The next-to-last residue of the target is a glutamate, and in the starting complex both charged and neutral binder side chains converge on it. The target is a DUF2004 domain-containing protein from Cyanobacteriota, possibly a single domain of it, and its partner is a 72-residue minibinder. All structures here are models, and every effect on binding is a computed estimate that no experiment has tested.

Target sequence: MTSTPNELARRTQVALEAIQDSTGTEAGKFGADLFVSHHLEEIDAAYWLERLGTGKPGSRQILGLLIPIFDSDQREDGDFETLDFTLPGDVSNYLLSVQFDDSGNVIAIYMES

Starting binder: SITIPIRIRERRRGKRIRVNVSAEVESEEEVREVFRRAIDYLERRGFDFDEEDIHRRRDLLLITFHNVRRRN

Computed backbone of the complex, before any changes:
Amino acid sequence: MTSTPNELARRTQVALEAIQDSTGTEAGKFGADLFVSHHLEEIDAAYWLERLGTGKPGSRQILGLLIPIFDSDQREDGDFETLDFTLPGDVSNYLLSVQFDDSGNVIAIYMES
Amino acid sequence: SITIPIRIRERRRGKRIRVNVSAEVESEEEVREVFRRAIDYLERRGFDFDEEDIHRRRDLLLITFHNVRRRN
């Protein structure tokens, strides 16, 4: 097993890239595309204007705001099979969850509450 | 038997499990069918849970089961 800080950083970067790459594909249907469409409808344009400089952001801009959610239980288990991401500012009850296989490759991205 | 494909995913966080179910649905009857199949899955796994959240947007259904744990 690689060092925990190095593997977590690698998986975080890989996950954020995979989320962006999934938009507009079948893989985005229950993940990134659903996350974007839901939050565009539910969050005030003022949030988007403040954070992105536009009241009508694109998917790439919205997903670029994602921050990781770190859970102390996850560190306790040493299991990085799944990483979670959400919007900053506590404006969402939803997250994007990225699942990895044993080799550290992304195999699923889905929206979760 | 039913033509509605569903995806079921489990994730473990310590002693807690979360189960996510997703499907495309066209009617309330299909929503109930997906939910029934999700419950059947949980029963086969020997799982109890505290609550579920159901999110439906147009034809997309997402169900999250919270605090899932193996029954003793």

That glutamate, E112, shares an acidic patch with target D71 and D84, which the binder meets with R11, R13, R18 and N20. Elsewhere the target offers the rings of F30, Y94 and Y110, the nonpolar L34 and M111, and a helical stretch bearing S37, H38 and E41. The binder covers this surface with four strands. Each variant is compared with the parent, the best design up to that point, and substitutions always refer to the binder.

R9Y+A23Y scores far below the parent. In the first strand, binder R9 lies against target Y110, while A23 in the second only grazes F30. With both tyrosines present, the model finds no reliable placement for the binder. The added bulk may be hard to accommodate, but neither position can be singled out.

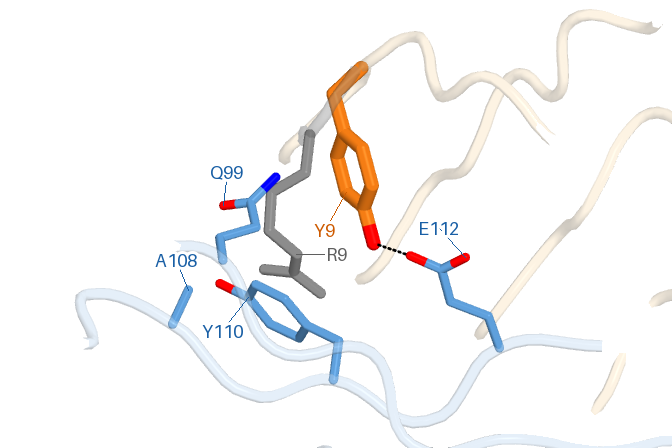
R9Y near target Q99, A108, Y110 and E112, with the old side chain in gray, the new one in orange and target residues in blue. Each close-up shows one of several predicted models, with close polar atoms joined by dashes; the discussion ignores those that don't recur across predictions.

E24R ranks far worse, too. Binder E24, in the second strand, forms a salt bridge with target K29, although it also sits near the acidic E26. The arginine variant has no dependable pose. Reversing the charge probably turns attraction to K29 into repulsion, which any relief near E26 does not offset.

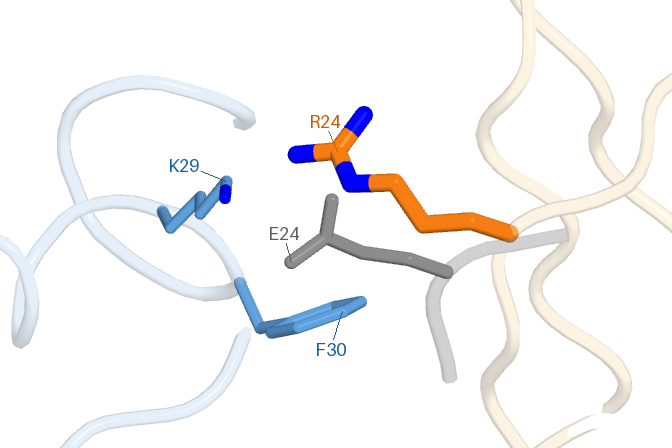
E24R beside target K29 and F30.

G14K+H66Y ranks level with the parent and is not kept. The loop lysine makes a new salt bridge to target D73, and the tyrosine in the fourth strand hydrogen-bonds to S113, which the histidine only brushed. Meanwhile binder R18 loses its salt bridge to E112, and H55 slips away from target H38 and M111. Gains and losses appear to cancel.

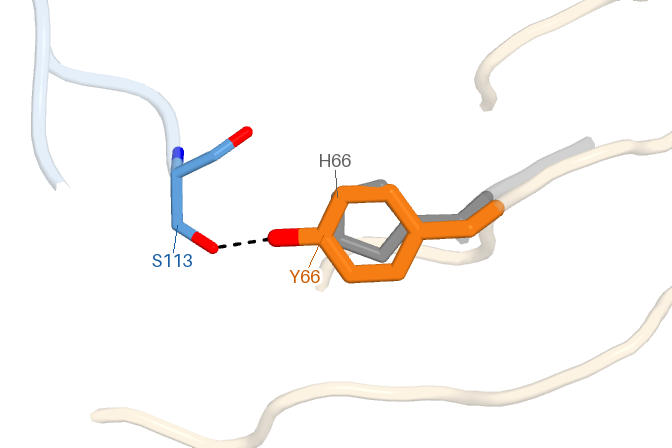
H66Y beside target S113.

With R9M, predicted binding is essentially unchanged, and the parent stands. Methionine rests against target Y110 as arginine did. This suggests that a long side chain can serve here without carrying a positive charge.

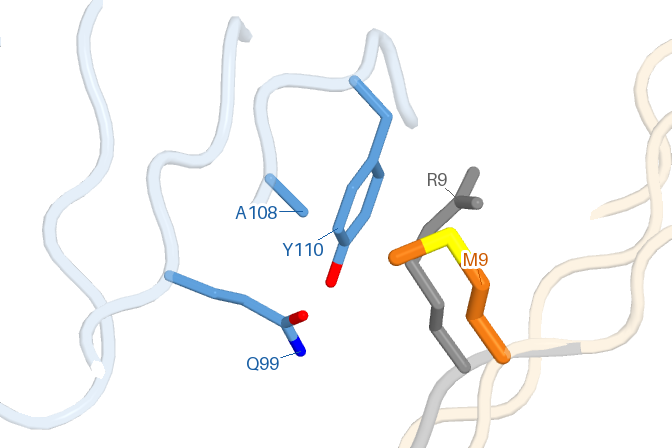
R9M near target Q99, A108 and Y110.

R9A+D53Q is predicted to bind more weakly. Alanine no longer reaches target Y110, whereas glutamine at position 53, in the third strand, retains the aspartate's hydrogen bond to S113. Uncovering the tyrosine is a plausible cause, given that methionine is tolerated, though the glutamine may also contribute.

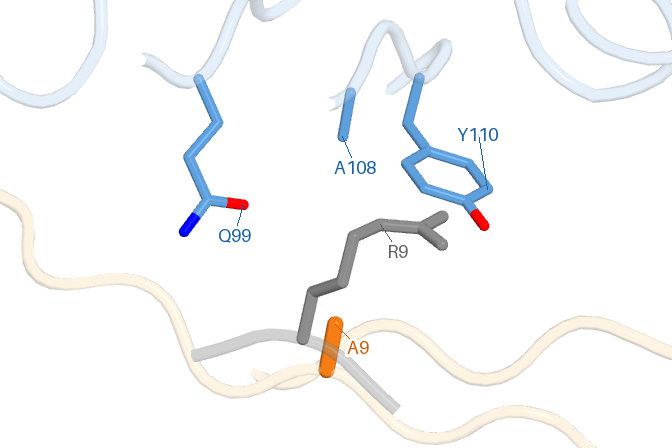
R9A near target Q99, A108 and Y110.

R18K scores far above the parent and takes its place. Like the arginine, this second-strand lysine forms a salt bridge with target E112 and a hydrogen bond to the backbone of S113, but it also nestles against the glutamate. Its slimmer tip may fit this crowded spot better. The change in contacts is modest for so large an effect.

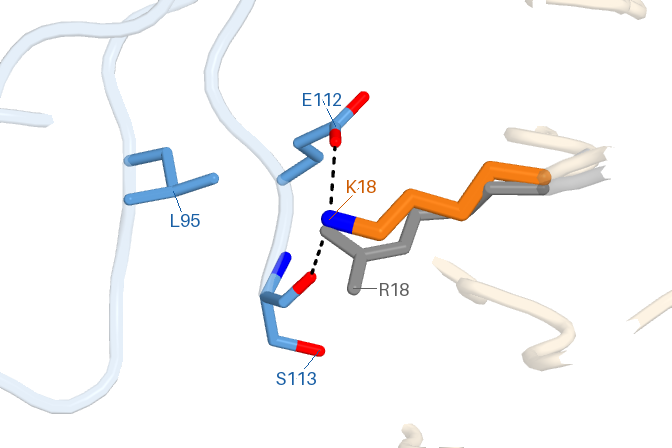
R18K among target L95, E112 and S113.

R7E is predicted to destabilize the complex relative to the new parent. Binder R7, in the first strand, has no persistent partner, and glutamate gains a hydrogen bond to target Y110. However, binder N20 loses contact with that ring, and K18 no longer fits closely against E112. Extra negative charge may also be unwelcome facing an acidic target.

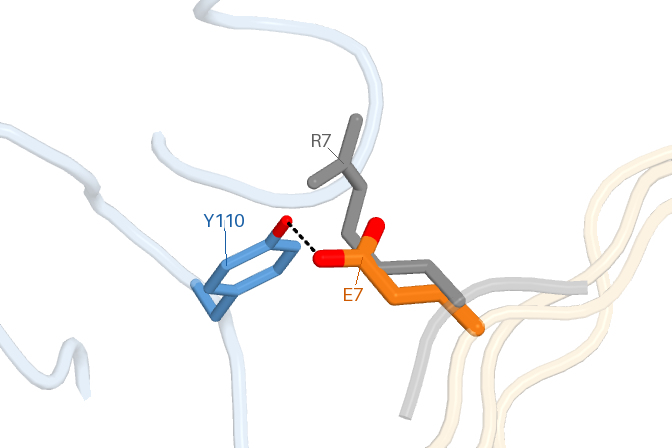
R7E beside target Y110.

L60K+L62P scores about the same as the parent and is set aside. These fourth-strand leucines together cover target K29, F30, L34 and M111. The binder shifts, with K60 forming a salt bridge to E41 and P62 touching only M111, while binder R7 moves onto F30 and Y110. The new arrangement seems to compensate, even though proline is usually a poor fit in a strand.

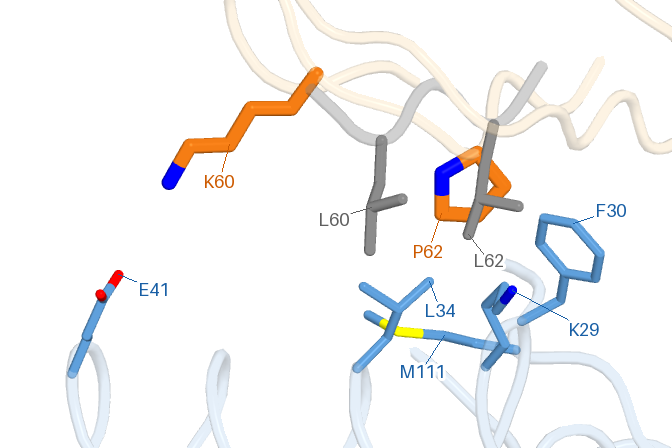
L60K+L62P among target K29, F30, L34, E41 and M111.

R57K+T64V is expected to be a much weaker binder. From the third strand, binder R57 lies along target L34, hydrogen-bonds to S37 and pairs with E41. Lysine merely touches S37. In the fourth strand, valine lacks the hydroxyl with which T64 bonds to the backbone of target S113. The pose shifts and K18 loses its salt bridge to E112. Either substitution, or both, could be responsible.

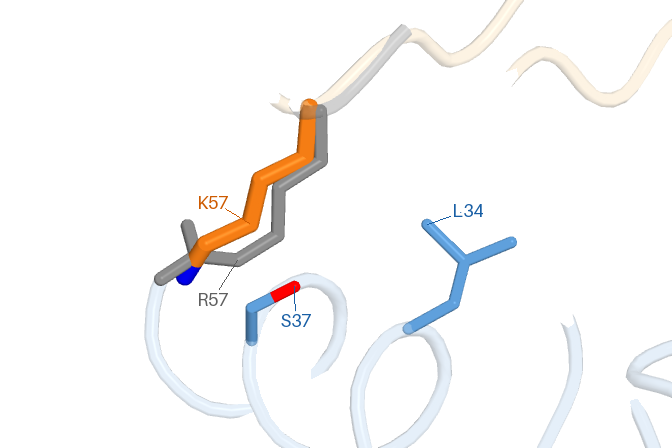
R57K near target L34 and S37, with the old binder overlaid on the new pose.

I2L+H55L ranks better and becomes the parent. Position 2 lies in a loop and makes no lasting target contact with either side chain. In the third strand, binder H55 touches target H38, Y94 and M111 and hydrogen-bonds to Y94. Leucine gives up that bond and M111, but reaches L34 while staying against both rings. A better nonpolar fit is the likely explanation, although I2L is not tested separately.

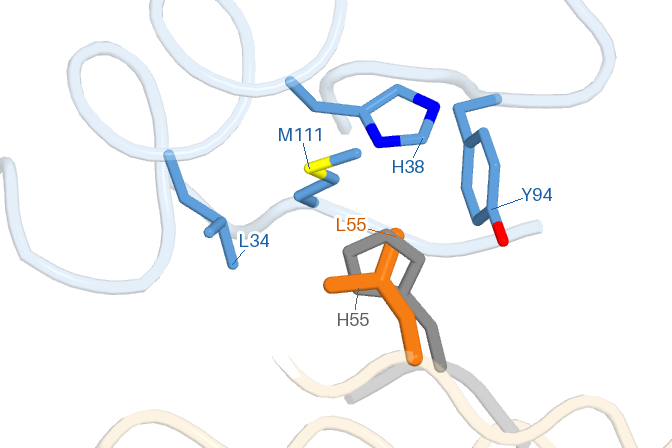
H55L among target L34, H38, Y94 and M111.

R57L is predicted to bind more weakly than this parent. The arginine spans target L34, S37, H38 and E41, whereas the leucine ends up against S113 in a different pose. Leucine can supply neither the hydrogen bond nor the salt bridge, so these polar links probably help to fix the binder's orientation.

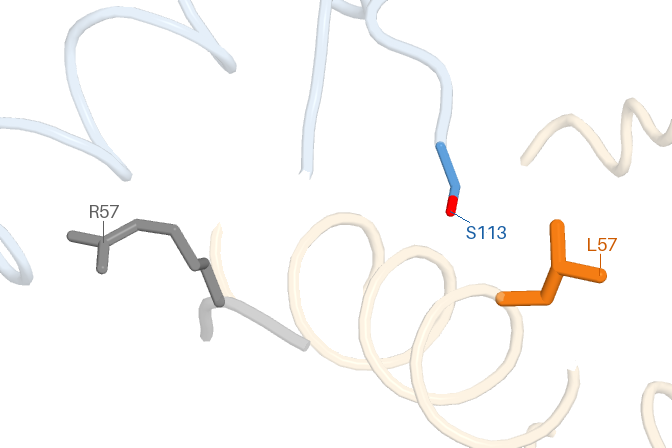
R57L near target S113, with the old binder overlaid on the new pose.

K18R+R57L falls far below the parent in score. The binder again sits differently, with L57 scarcely reaching target S113, and the restored R18 holds none of the lysine's contacts with E112 and S113. The drop is larger than for R57L alone, in keeping with the earlier advantage of lysine at position 18.

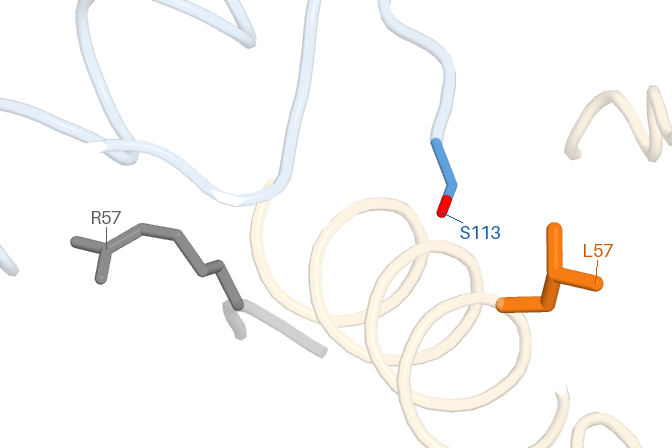
R57L near target S113 in the K18R+R57L variant, with the old binder overlaid on the new pose.

R11T makes no appreciable difference to the ranking, so the arginine stays. Binder R11, in the first strand, touches target T82, hydrogen-bonds to S97 and bridges the acids D84 and E112. Threonine offers only a hydrogen bond to E112. New contacts from binder R7 to Y110 and from N20 to E112 may make up the difference. An extensive network is evidently not always an indispensable one.

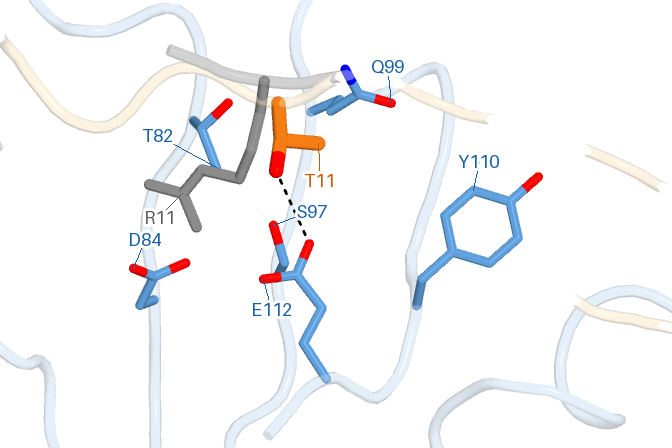
R11T among target T82, D84, S97, Q99, Y110 and E112.

S22N+L55V ranks worse. Asparagine in the second strand meets target F30 just as serine does. Valine keeps H38 and Y94 but loses L34, the contact that leucine had added, and binder N20 loses its hydrogen bond to the backbone of M111. Insufficient reach at position 55 is a reasonable inference, though the asparagine cannot be excluded.

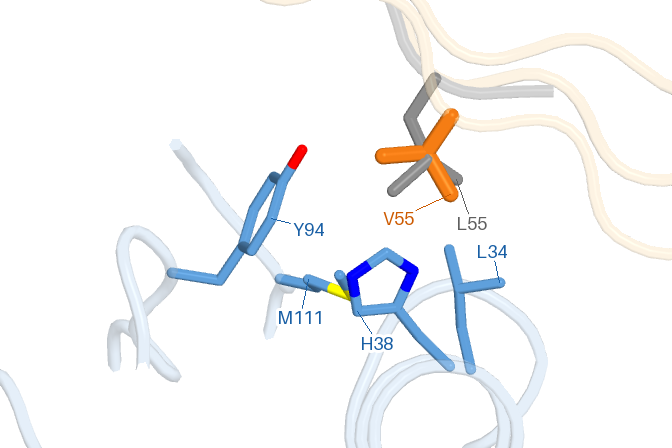
L55V among target L34, H38, Y94 and M111.

R57P is predicted to destabilize the complex severely. Proline touches target Y94 and abandons all of the arginine's partners from L34 to E41. Binder K18 and N20 also loosen their hold on E112 and M111. Besides removing the charged group, proline lacks a backbone amide hydrogen and may distort the third strand.

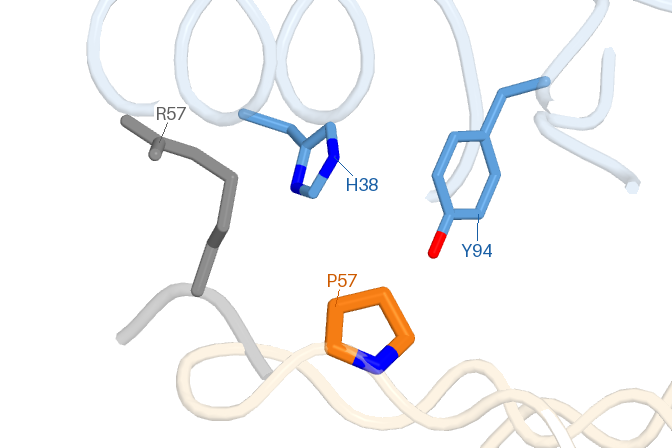
R57P near target H38 and Y94, with the old binder overlaid on the new pose.

L55F scores on a par with the parent, and leucine is retained. Phenylalanine covers target L34, H38 and Y94 and extends to M111, while hydrogen bonds from binder N20 to M111 and from D53 to Y94 disappear. The site apparently has room for a larger nonpolar group without rewarding it.

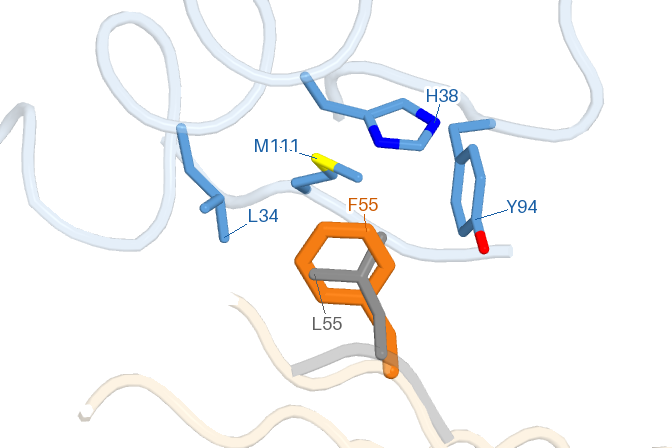
L55F among target L34, H38, Y94 and M111.

S22E+D53N is expected to be a stronger binder, and both substitutions are carried forward. Glutamate lies against target F30 as serine did, and asparagine preserves the aspartate's hydrogen bond to Y94 and its contacts with Y94 and S113. The contacts therefore do not explain the gain. Removing a negative charge near the target's acidic end could help, but neither substitution is isolated.

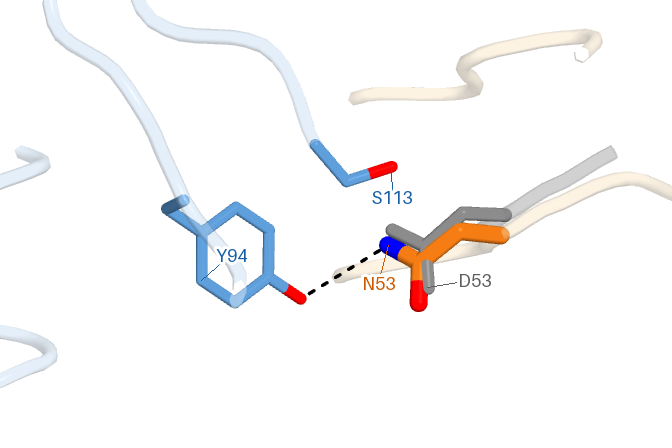
D53N beside target Y94 and S113.

N53D+R57L ranks far worse than that parent. The restored aspartate has no stable partner, where asparagine held target Y94 and S113. Leucine once more leaves the S37 and E41 site for S113 in an altered pose. This repeats the pattern of the other R57L variants, with an uncertain additional cost from the aspartate.

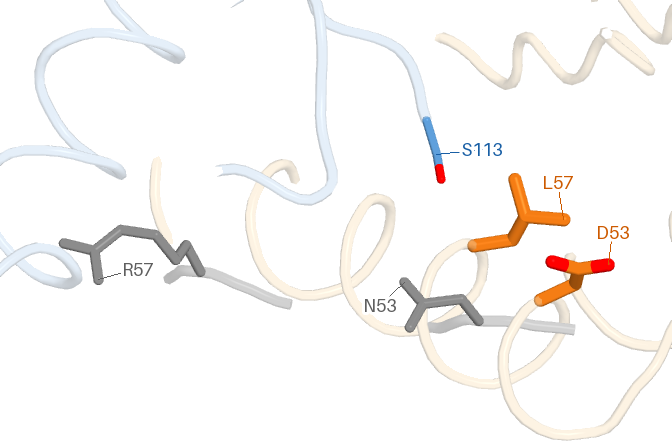
N53D+R57L near target S113, with the old binder overlaid on the new pose.

The best design overall thus carries I2L+R18K+S22E+D53N+H55L. It ranks far better than the starting binder, and its interface is modeled with confidence.

Final binder: SLTIPIRIRERRRGKRIKVNVEAEVESEEEVREVFRRAIDYLERRGFDFDEENILRRRDLLLITFHNVRRRN

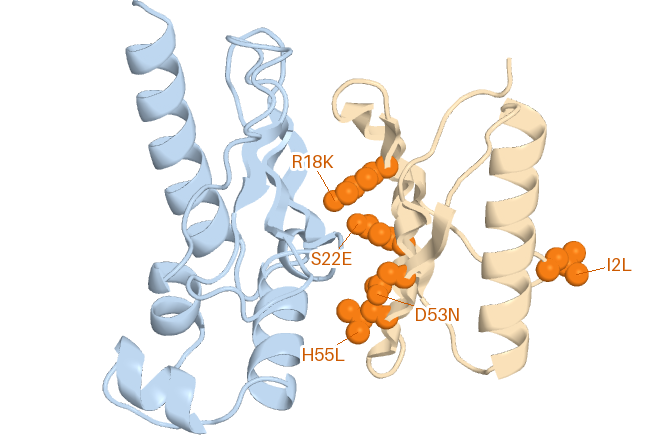
The final complex, with the target in pale blue, the binder in pale orange and side chains that differ from the start as orange spheres.

Against this target, the predictions favor a binder with specific charged side chains around a nonpolar contact area. Lysine is preferred to arginine at binder position 18, against target E112 and S113. Position 57 calls for arginine, reaching target S37 and E41, and position 24 for an acid facing K29. At position 55, leucine or phenylalanine suits the surface formed by target L34, H38 and Y94. Position 9 appears to need a long side chain, charged or not, over target Y110. Glutamate at 22 against target F30 and asparagine at 53 against Y94 are favored as a pair, while positions 11, 60 and 62 allow some latitude.

The models argue against leucine or proline at binder position 57, a positive charge at 24 and glutamate at 7. More tentatively, since the evidence comes from paired substitutions, they discourage shortening positions 9 and 55, placing tyrosines at both 9 and 23, and combining lysine at 57 with valine at 64. A new hydrogen bond or salt bridge brings no assured predicted gain when established contacts are lost along the way.